# Side-chain substitutions in a minibinder against a Rhabditida Hsp90 cochaperone

The target is an Hsp90 cochaperone from Rhabditida, possibly a single domain of it, with the sequence: MREWTKAKRAYEDALTIDPSNVEAIEGLRNCFRSNDEDPEKARERALEDPEVQAILRDPGMRLLLEQMSQDPGAVREHLQIPDIAAKLLKLREAGIIQMR

The starting design is a 71-residue minibinder: SDDGLMFVADLLIALVIYYSKKGDKKEAKISLKALYKTIKDIKDPDLKEELLKITEALAEKYGIKGYEENN

The site is largely helical. It combines a nonpolar surface, including target Leu47, Leu56, Leu65, Met68, Pro72, Ile96 and Ile97, with charged groups such as Arg43, Glu44, Arg57, Arg62 and Arg100. The binder lays its first helix along this surface, while its second and third helices add salt bridges. All structures and binding effects described here are computed, and none has been measured.

Each mutant carries one substitution in the binder and is compared with the best design so far, initially the starting design.

## 1. Ile17Leu

Ile17Leu is disfavored by the calculation. In the starting design, Ile17 of the first helix rests against target Leu47, but the mutant cannot be placed on the target with confidence. Since leucine has the same size and nonpolar character, the branching of the side chain may matter here.

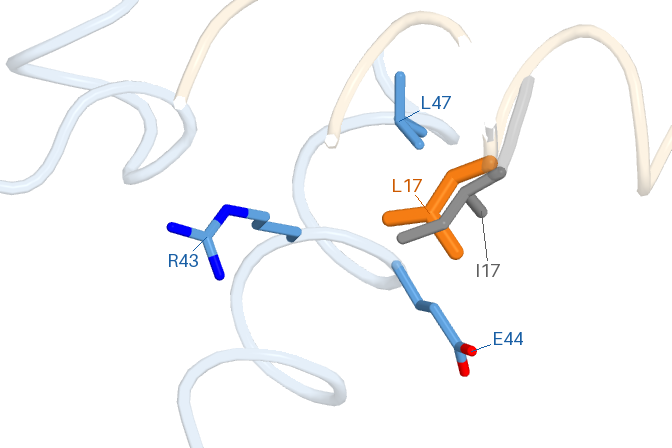
Ile17Leu superposed on the earlier design's pose near target Arg43, Glu44 and Leu47, with the old side chain in gray, the new one in orange and target residues in blue. In every panel, a dashed line is a polar contact in that particular model; the text follows the consensus of the predictions, so the two can differ.

## 2. Glu27Gln

The Glu27Gln mutant is a poorer predicted binder. Glu27, in the second helix, forms a salt bridge with target Arg62. Glutamine keeps the shape and removes the charge, and no reliable binding mode emerges, which suggests that the charge is the useful feature.

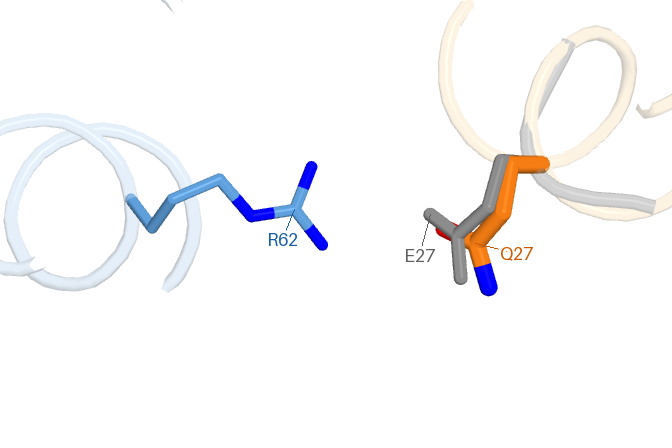
Glu27Gln overlaid on the earlier design's pose, beside target Arg62.

## 3. Tyr18Asp

Tyr18Asp comes out behind in the prediction. The tyrosine extends from the first helix to lie against target Gln53 and Arg57, whereas the mutant's position is uncertain. Although aspartate could in principle pair with the arginine, it is short and costly to remove from water, and probably cannot replace the lost packing surface.

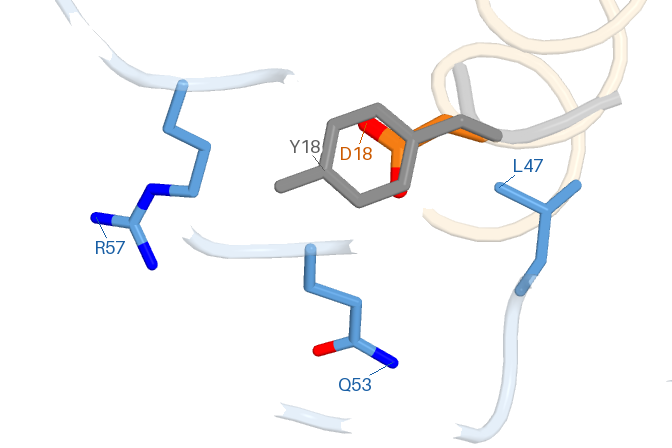
Tyr18Asp set onto the earlier design's pose, with target Leu47, Gln53 and Arg57.

## 4. Asp3Tyr

Asp3Tyr is predicted to be tolerated, with essentially no change. Asp3, at the start of the first helix, has no persistent contact with the target, and the tyrosine reaches target Met99. This added contact at the margin brings no evident benefit, and Asp3 is retained.

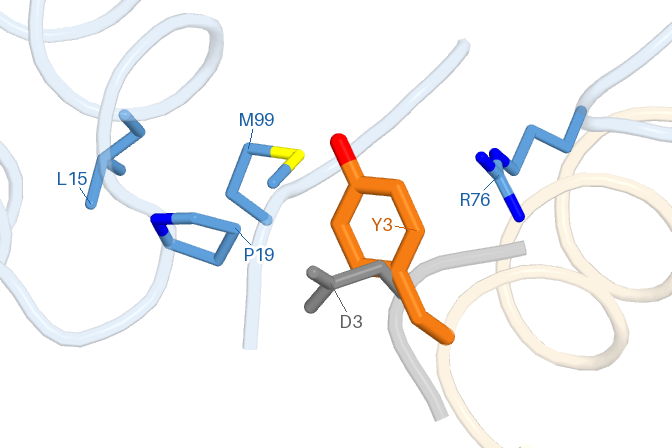
Asp3Tyr with target Leu15, Pro19, Arg76 and Met99.

## 5. Glu50Leu

With Glu50Leu, the design is predicted to bind worse. Glu50, in the third helix, both lies against target Arg100 and forms a salt bridge with it. Leucine offers nonpolar surface but no compensating charge, a plausible reason why the calculation finds no dependable arrangement for this complex.

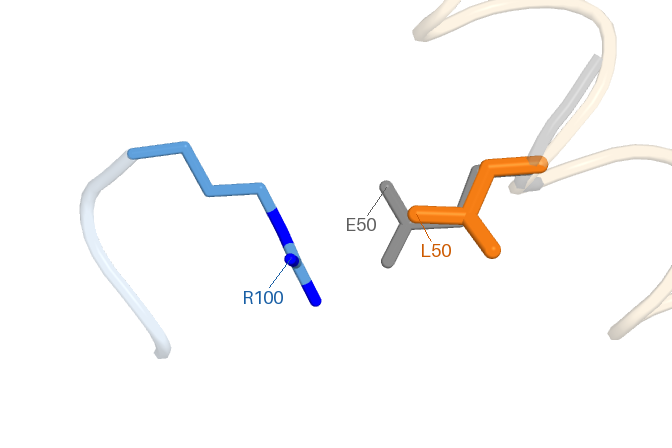
Glu50Leu superposed on the earlier design's pose, next to target Arg100.

## 6. Leu5Trp

Leu5Trp is favored by the calculation. Leu5, early in the first helix, touches target Pro72; tryptophan keeps that contact and extends to target Ser69. Aromatic faces often pack well against proline, and the broad indole probably covers more of this patch. The mutant becomes the best design so far.

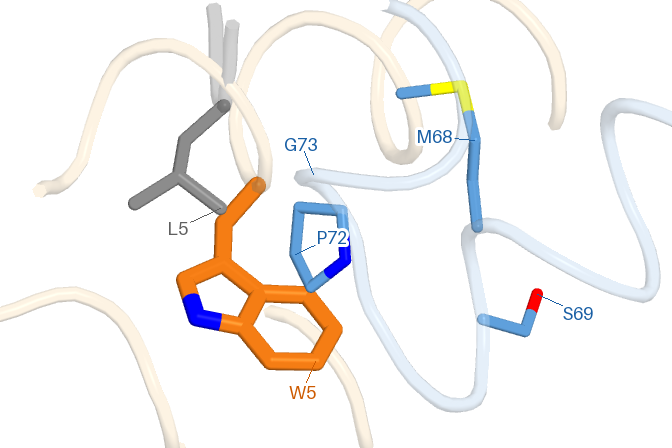
Leu5Trp with target Met68, Ser69, Pro72 and Gly73.

## 7. Tyr18His

Tyr18His is predicted to be strongly damaging. The tyrosine's packing against target Gln53 and Arg57 gives way to a complex with no well-defined pose. Histidine is also aromatic, but smaller and more polar. Together with the aspartate result, this suggests that position 18 needs nonpolar surface and that a ring alone is insufficient.

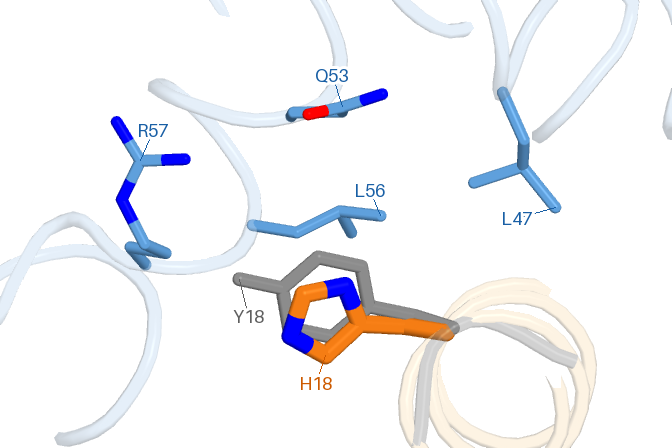
Tyr18His overlaid on the earlier design's pose, with target Leu47, Gln53, Leu56 and Arg57.

## 8. Leu15Glu

The calculation disfavors Leu15Glu. Leu15, midway along the first helix, packs against target Leu56, while the glutamate only grazes target Leu56, Arg62 and Leu65. No salt bridge forms with the arginine, so the substitution appears to give up hydrophobic contact and leave a poorly compensated charge beside the target's leucines.

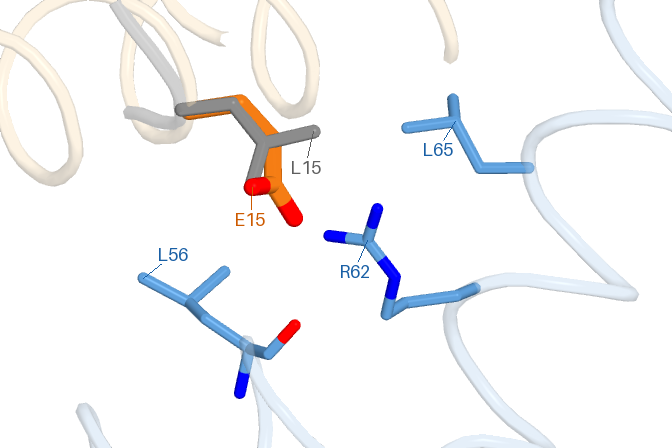
Leu15Glu with target Leu56, Arg62 and Leu65.

## 9. Ile17Glu

Ile17Glu comes out far behind in the prediction. In the best design so far, Ile17 contacts target Arg43 and Leu47, and the mutant yields no trustworthy pose. A carboxylate might suit the arginine, but it is a poor partner for leucine and could be repelled by nearby target Glu44. With leucine also disfavored, the position seems sensitive to both shape and polarity.

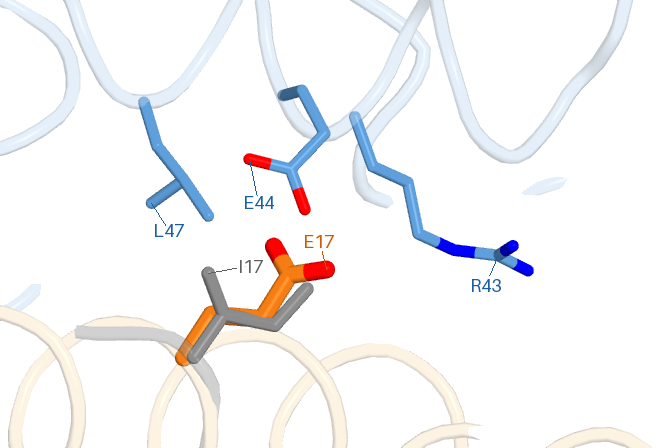
Ile17Glu set onto the earlier design's pose, near target Arg43, Glu44 and Leu47.

## 10. Leu12Phe

Leu12Phe gives a poorer predicted binder. Leu12 of the first helix sits against target Leu65. Phenylalanine preserves this contact and adds target Ser69, while binder Tyr18 gains a contact with target Leu47. These gains do not explain the result, and they show that a more extensive interface need not be favored.

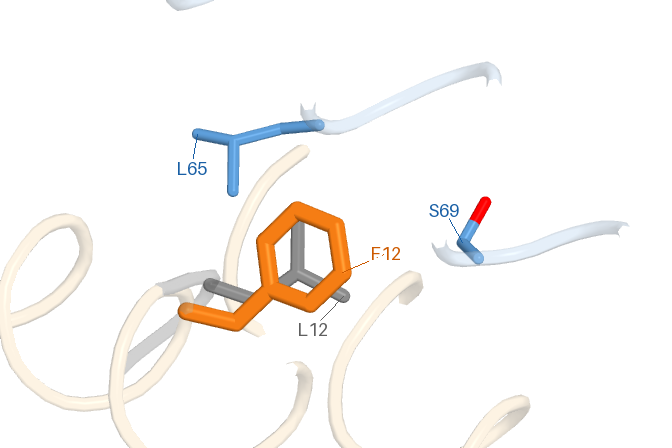
Leu12Phe with target Leu65 and Ser69.

## 11. Trp5Phe

The Trp5Phe mutant is predicted to bind worse. Tryptophan spans target Ser69 and Pro72, whereas phenylalanine, like the original leucine, contacts only Pro72. The advantage of tryptophan therefore seems to lie in its reach more than in aromaticity as such, and Trp5 stays.

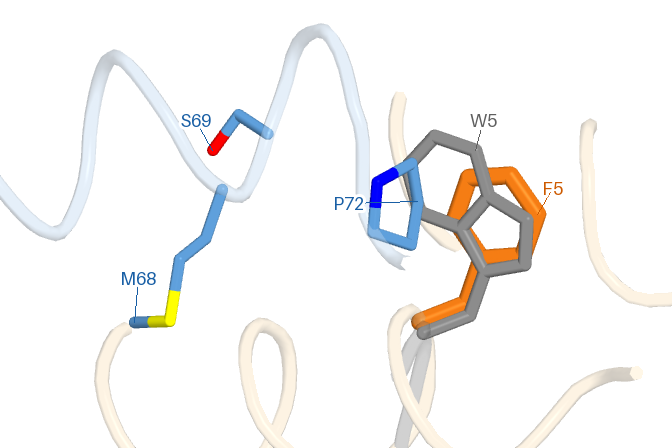
Trp5Phe with target Met68, Ser69 and Pro72.

## 12. Tyr18Leu

Tyr18Leu is predicted to be advantageous. Leucine maintains the tyrosine's contact with target Gln53 but gives up that with Arg57, and binder Lys22 now lies close to the like-charged Arg57. These changes do not themselves account for the gain. Set against aspartate, histidine and tyrosine, however, leucine is the only wholly nonpolar side chain, which may suit a position near target Leu47 and Leu56. Leu18 joins Trp5 in the best design so far.

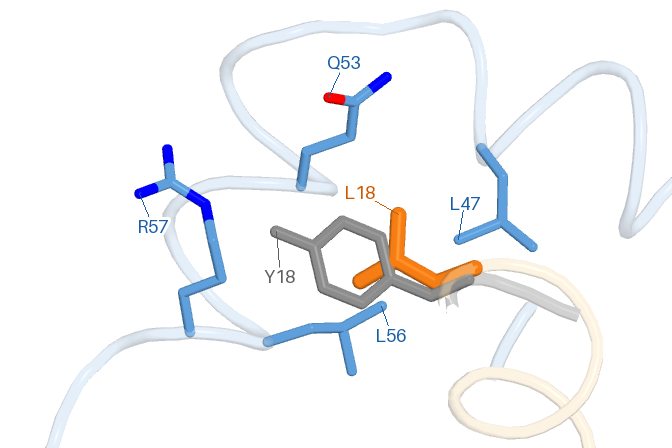
Tyr18Leu with target Leu47, Gln53, Leu56 and Arg57.

## 13. Asp10Gly

Asp10Gly is strongly disfavored by the calculation. From the first helix, Asp10 forms salt bridges with target Arg43 and Arg100, packs against Ile97 and hydrogen-bonds to the backbone of Gln98. The glycine mutant has no reliable docked position. Removing the side chain probably dismantles a polar anchor linking the binder to a target helix and loop, and glycine may also weaken the binder's own helix.

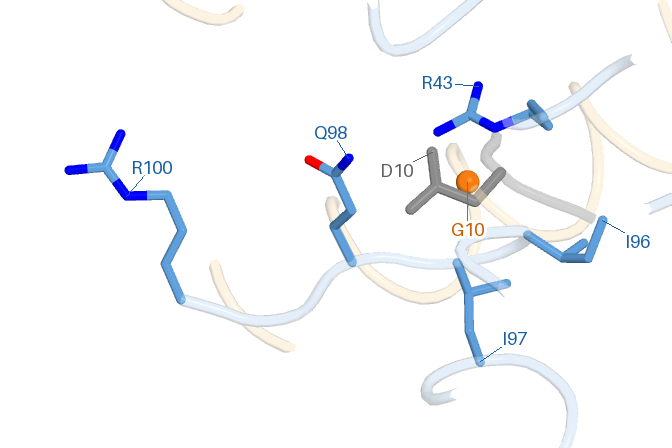
Asp10Gly superposed on the earlier design's pose, with target Arg43, Ile96, Ile97, Gln98 and Arg100.

## 14. Leu47Tyr

Leu47Tyr leaves the prediction about level. Binder Leu47, in the third helix, lies against target Arg100, and tyrosine does the same. Elsewhere, binder Tyr62 loses a hydrogen bond to target Glu44. The arginine apparently accepts either an aliphatic or an aromatic neighbor here, and the leucine is kept.

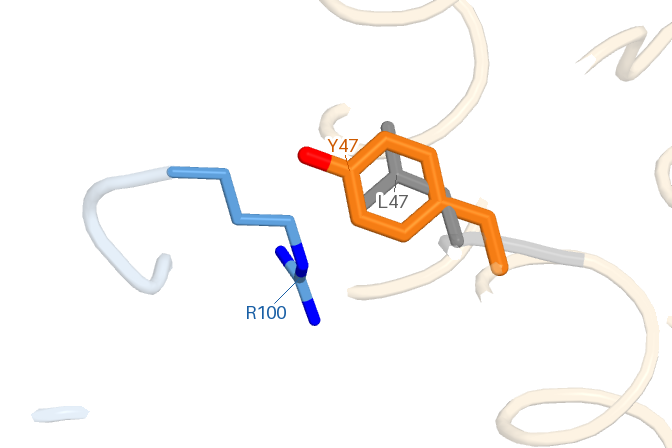
Binder Leu47Tyr beside target Arg100.

## 15. Ile54Val

The calculation is essentially indifferent to Ile54Val. Ile54 of the third helix only brushes target Glu40 and Arg43, while valine settles against Glu40. Shortening a side chain so lightly engaged seems to matter little, and the substitution is not carried forward.

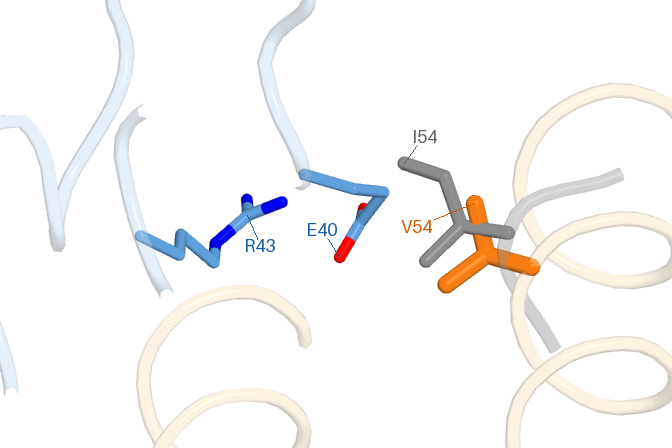
Ile54Val with target Glu40 and Arg43.

## 16. Lys25Glu

Lys25Glu is predicted to be neutral. Neither side chain at this position in the second helix makes a lasting contact with the target, although binder Glu50 gains packing against target Arg100 in the mutant. The charge reversal is probably too remote from the interface to matter, and Lys25 remains.

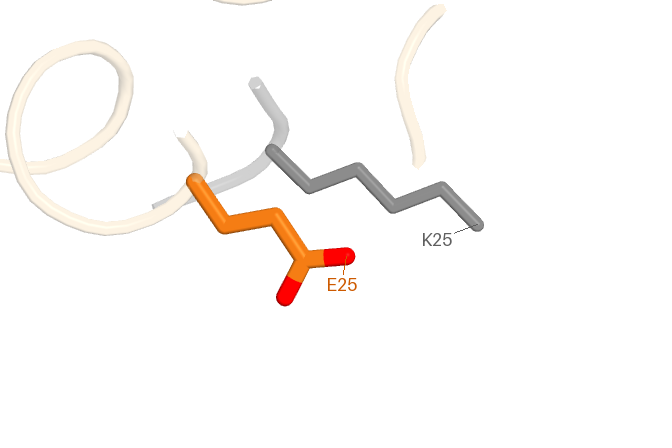
Lys25Glu, with no target residue close enough to be drawn.

## 17. Ala14Gly

Ala14Gly is predicted to bind far worse. The methyl group of Ala14, in the middle of the first helix, fits against target Leu56 and Ile96; without it, the complex cannot be modelled confidently. Glycine would leave a gap in this nonpolar contact and make the helix more flexible, and either effect could contribute.

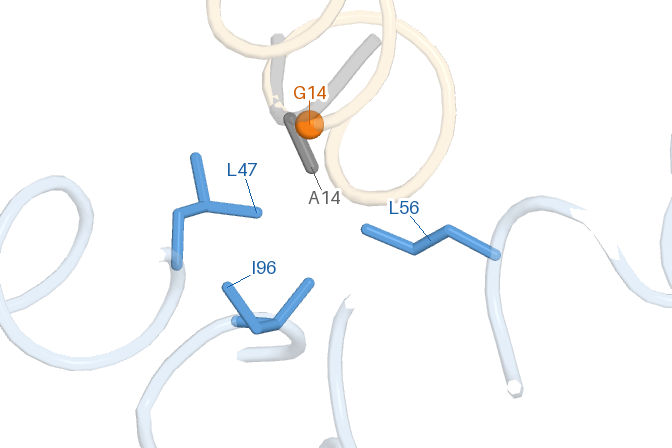
Ala14Gly overlaid on the earlier design's pose, with target Leu47, Leu56 and Ile96.

## 18. Phe7Met

Phe7Met comes out far ahead in the prediction. Phe7, in the first helix, contacts target Met68, Val75, Leu88 and Ile97, and methionine retains only Met68 and Ile97. The extent of contact thus cannot explain the large gain. One possibility is that a slender, flexible side chain fits this hydrophobic pocket with less strain than a rigid ring. With Met7 added to Trp5 and Leu18, this mutant is now the best design so far.

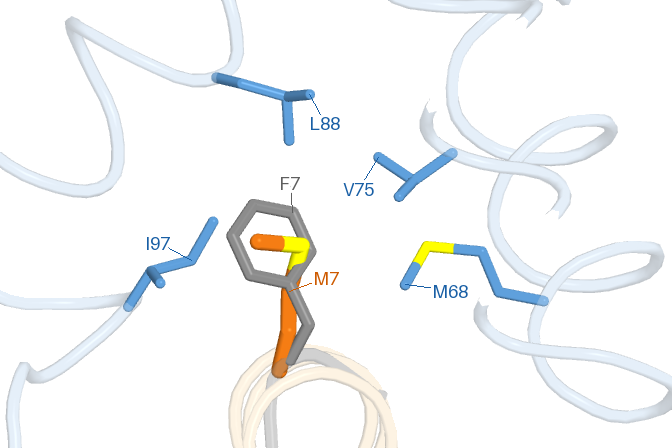
Phe7Met with target Met68, Val75, Leu88 and Ile97.

## 19. Leu11Met

Leu11Met is disfavored by the calculation. Leu11 of the first helix packs against target Leu65 and Ile97, but methionine holds only Leu65. Although binder Leu18 gains contact with target Arg57, binder Asp10 loses its salt bridges to target Arg43 and Arg100, and binder Ala14 parts from target Ile96. Branched leucine may seat the helix in a way that supports these neighbors, and it is retained.

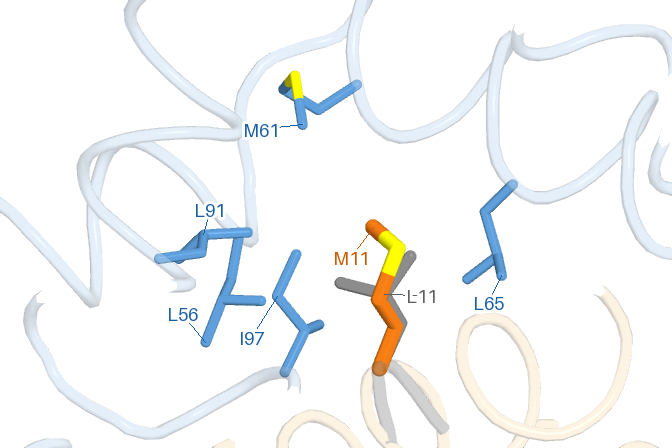
Leu11Met with target Leu56, Met61, Leu65, Leu91 and Ile97.

## The resulting design

The best design overall combines Leu5Trp, Tyr18Leu and Phe7Met. It is a far better predicted binder than the starting design, and its interface is modelled with confidence.

Its sequence is: SDDGWMMVADLLIALVILYSKKGDKKEAKISLKALYKTIKDIKDPDLKEELLKITEALAEKYGIKGYEENN

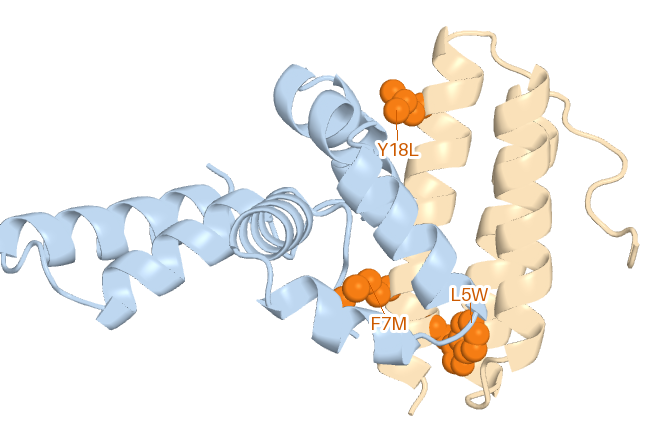
The whole final complex, with the target in pale blue, the binder in pale orange and the side chains that differ from the start as orange spheres.

## What the target asks of a binder

The predictions favor a helix with a closely fitted nonpolar face. At binder position 5 they prefer tryptophan, which spans target Ser69 and Pro72, and at position 7 methionine, against target Met68 and Ile97. Leucine is preferred to the alternatives tried at positions 11, 12 and 15, along the target's Leu56, Leu65 and Ile97 surface. Farther along, they favor alanine at 14 against target Leu56 and Ile96, isoleucine at 17 against target Arg43 and Leu47, and leucine at 18 against target Gln53 and Leu56.

The predictions also favor acidic side chains that pair with the target's arginines. Binder Asp10 is the clearest case, bridging target Arg43 and Arg100. Binder Glu50 pairs with Arg100, and binder Glu27 pairs with Arg62 in the starting design, although that bridge is not seen in the final model. Binder Lys21 and Lys61 form salt bridges with target Glu44, but neither was varied. Binder positions 3, 25, 47 and 54 accept the substitutions tried without predicted benefit.

On this computed evidence, a design should avoid glycine at 10 or 14, acidic residues at 15, 17 or 18, histidine at 18, and loss of the charge at 27 or 50. Even conservative nonpolar exchanges at 11, 12 and 17 are disfavored. Across the nonpolar face, the predictions appear to reward the right shape at each position more than added bulk or additional contacts.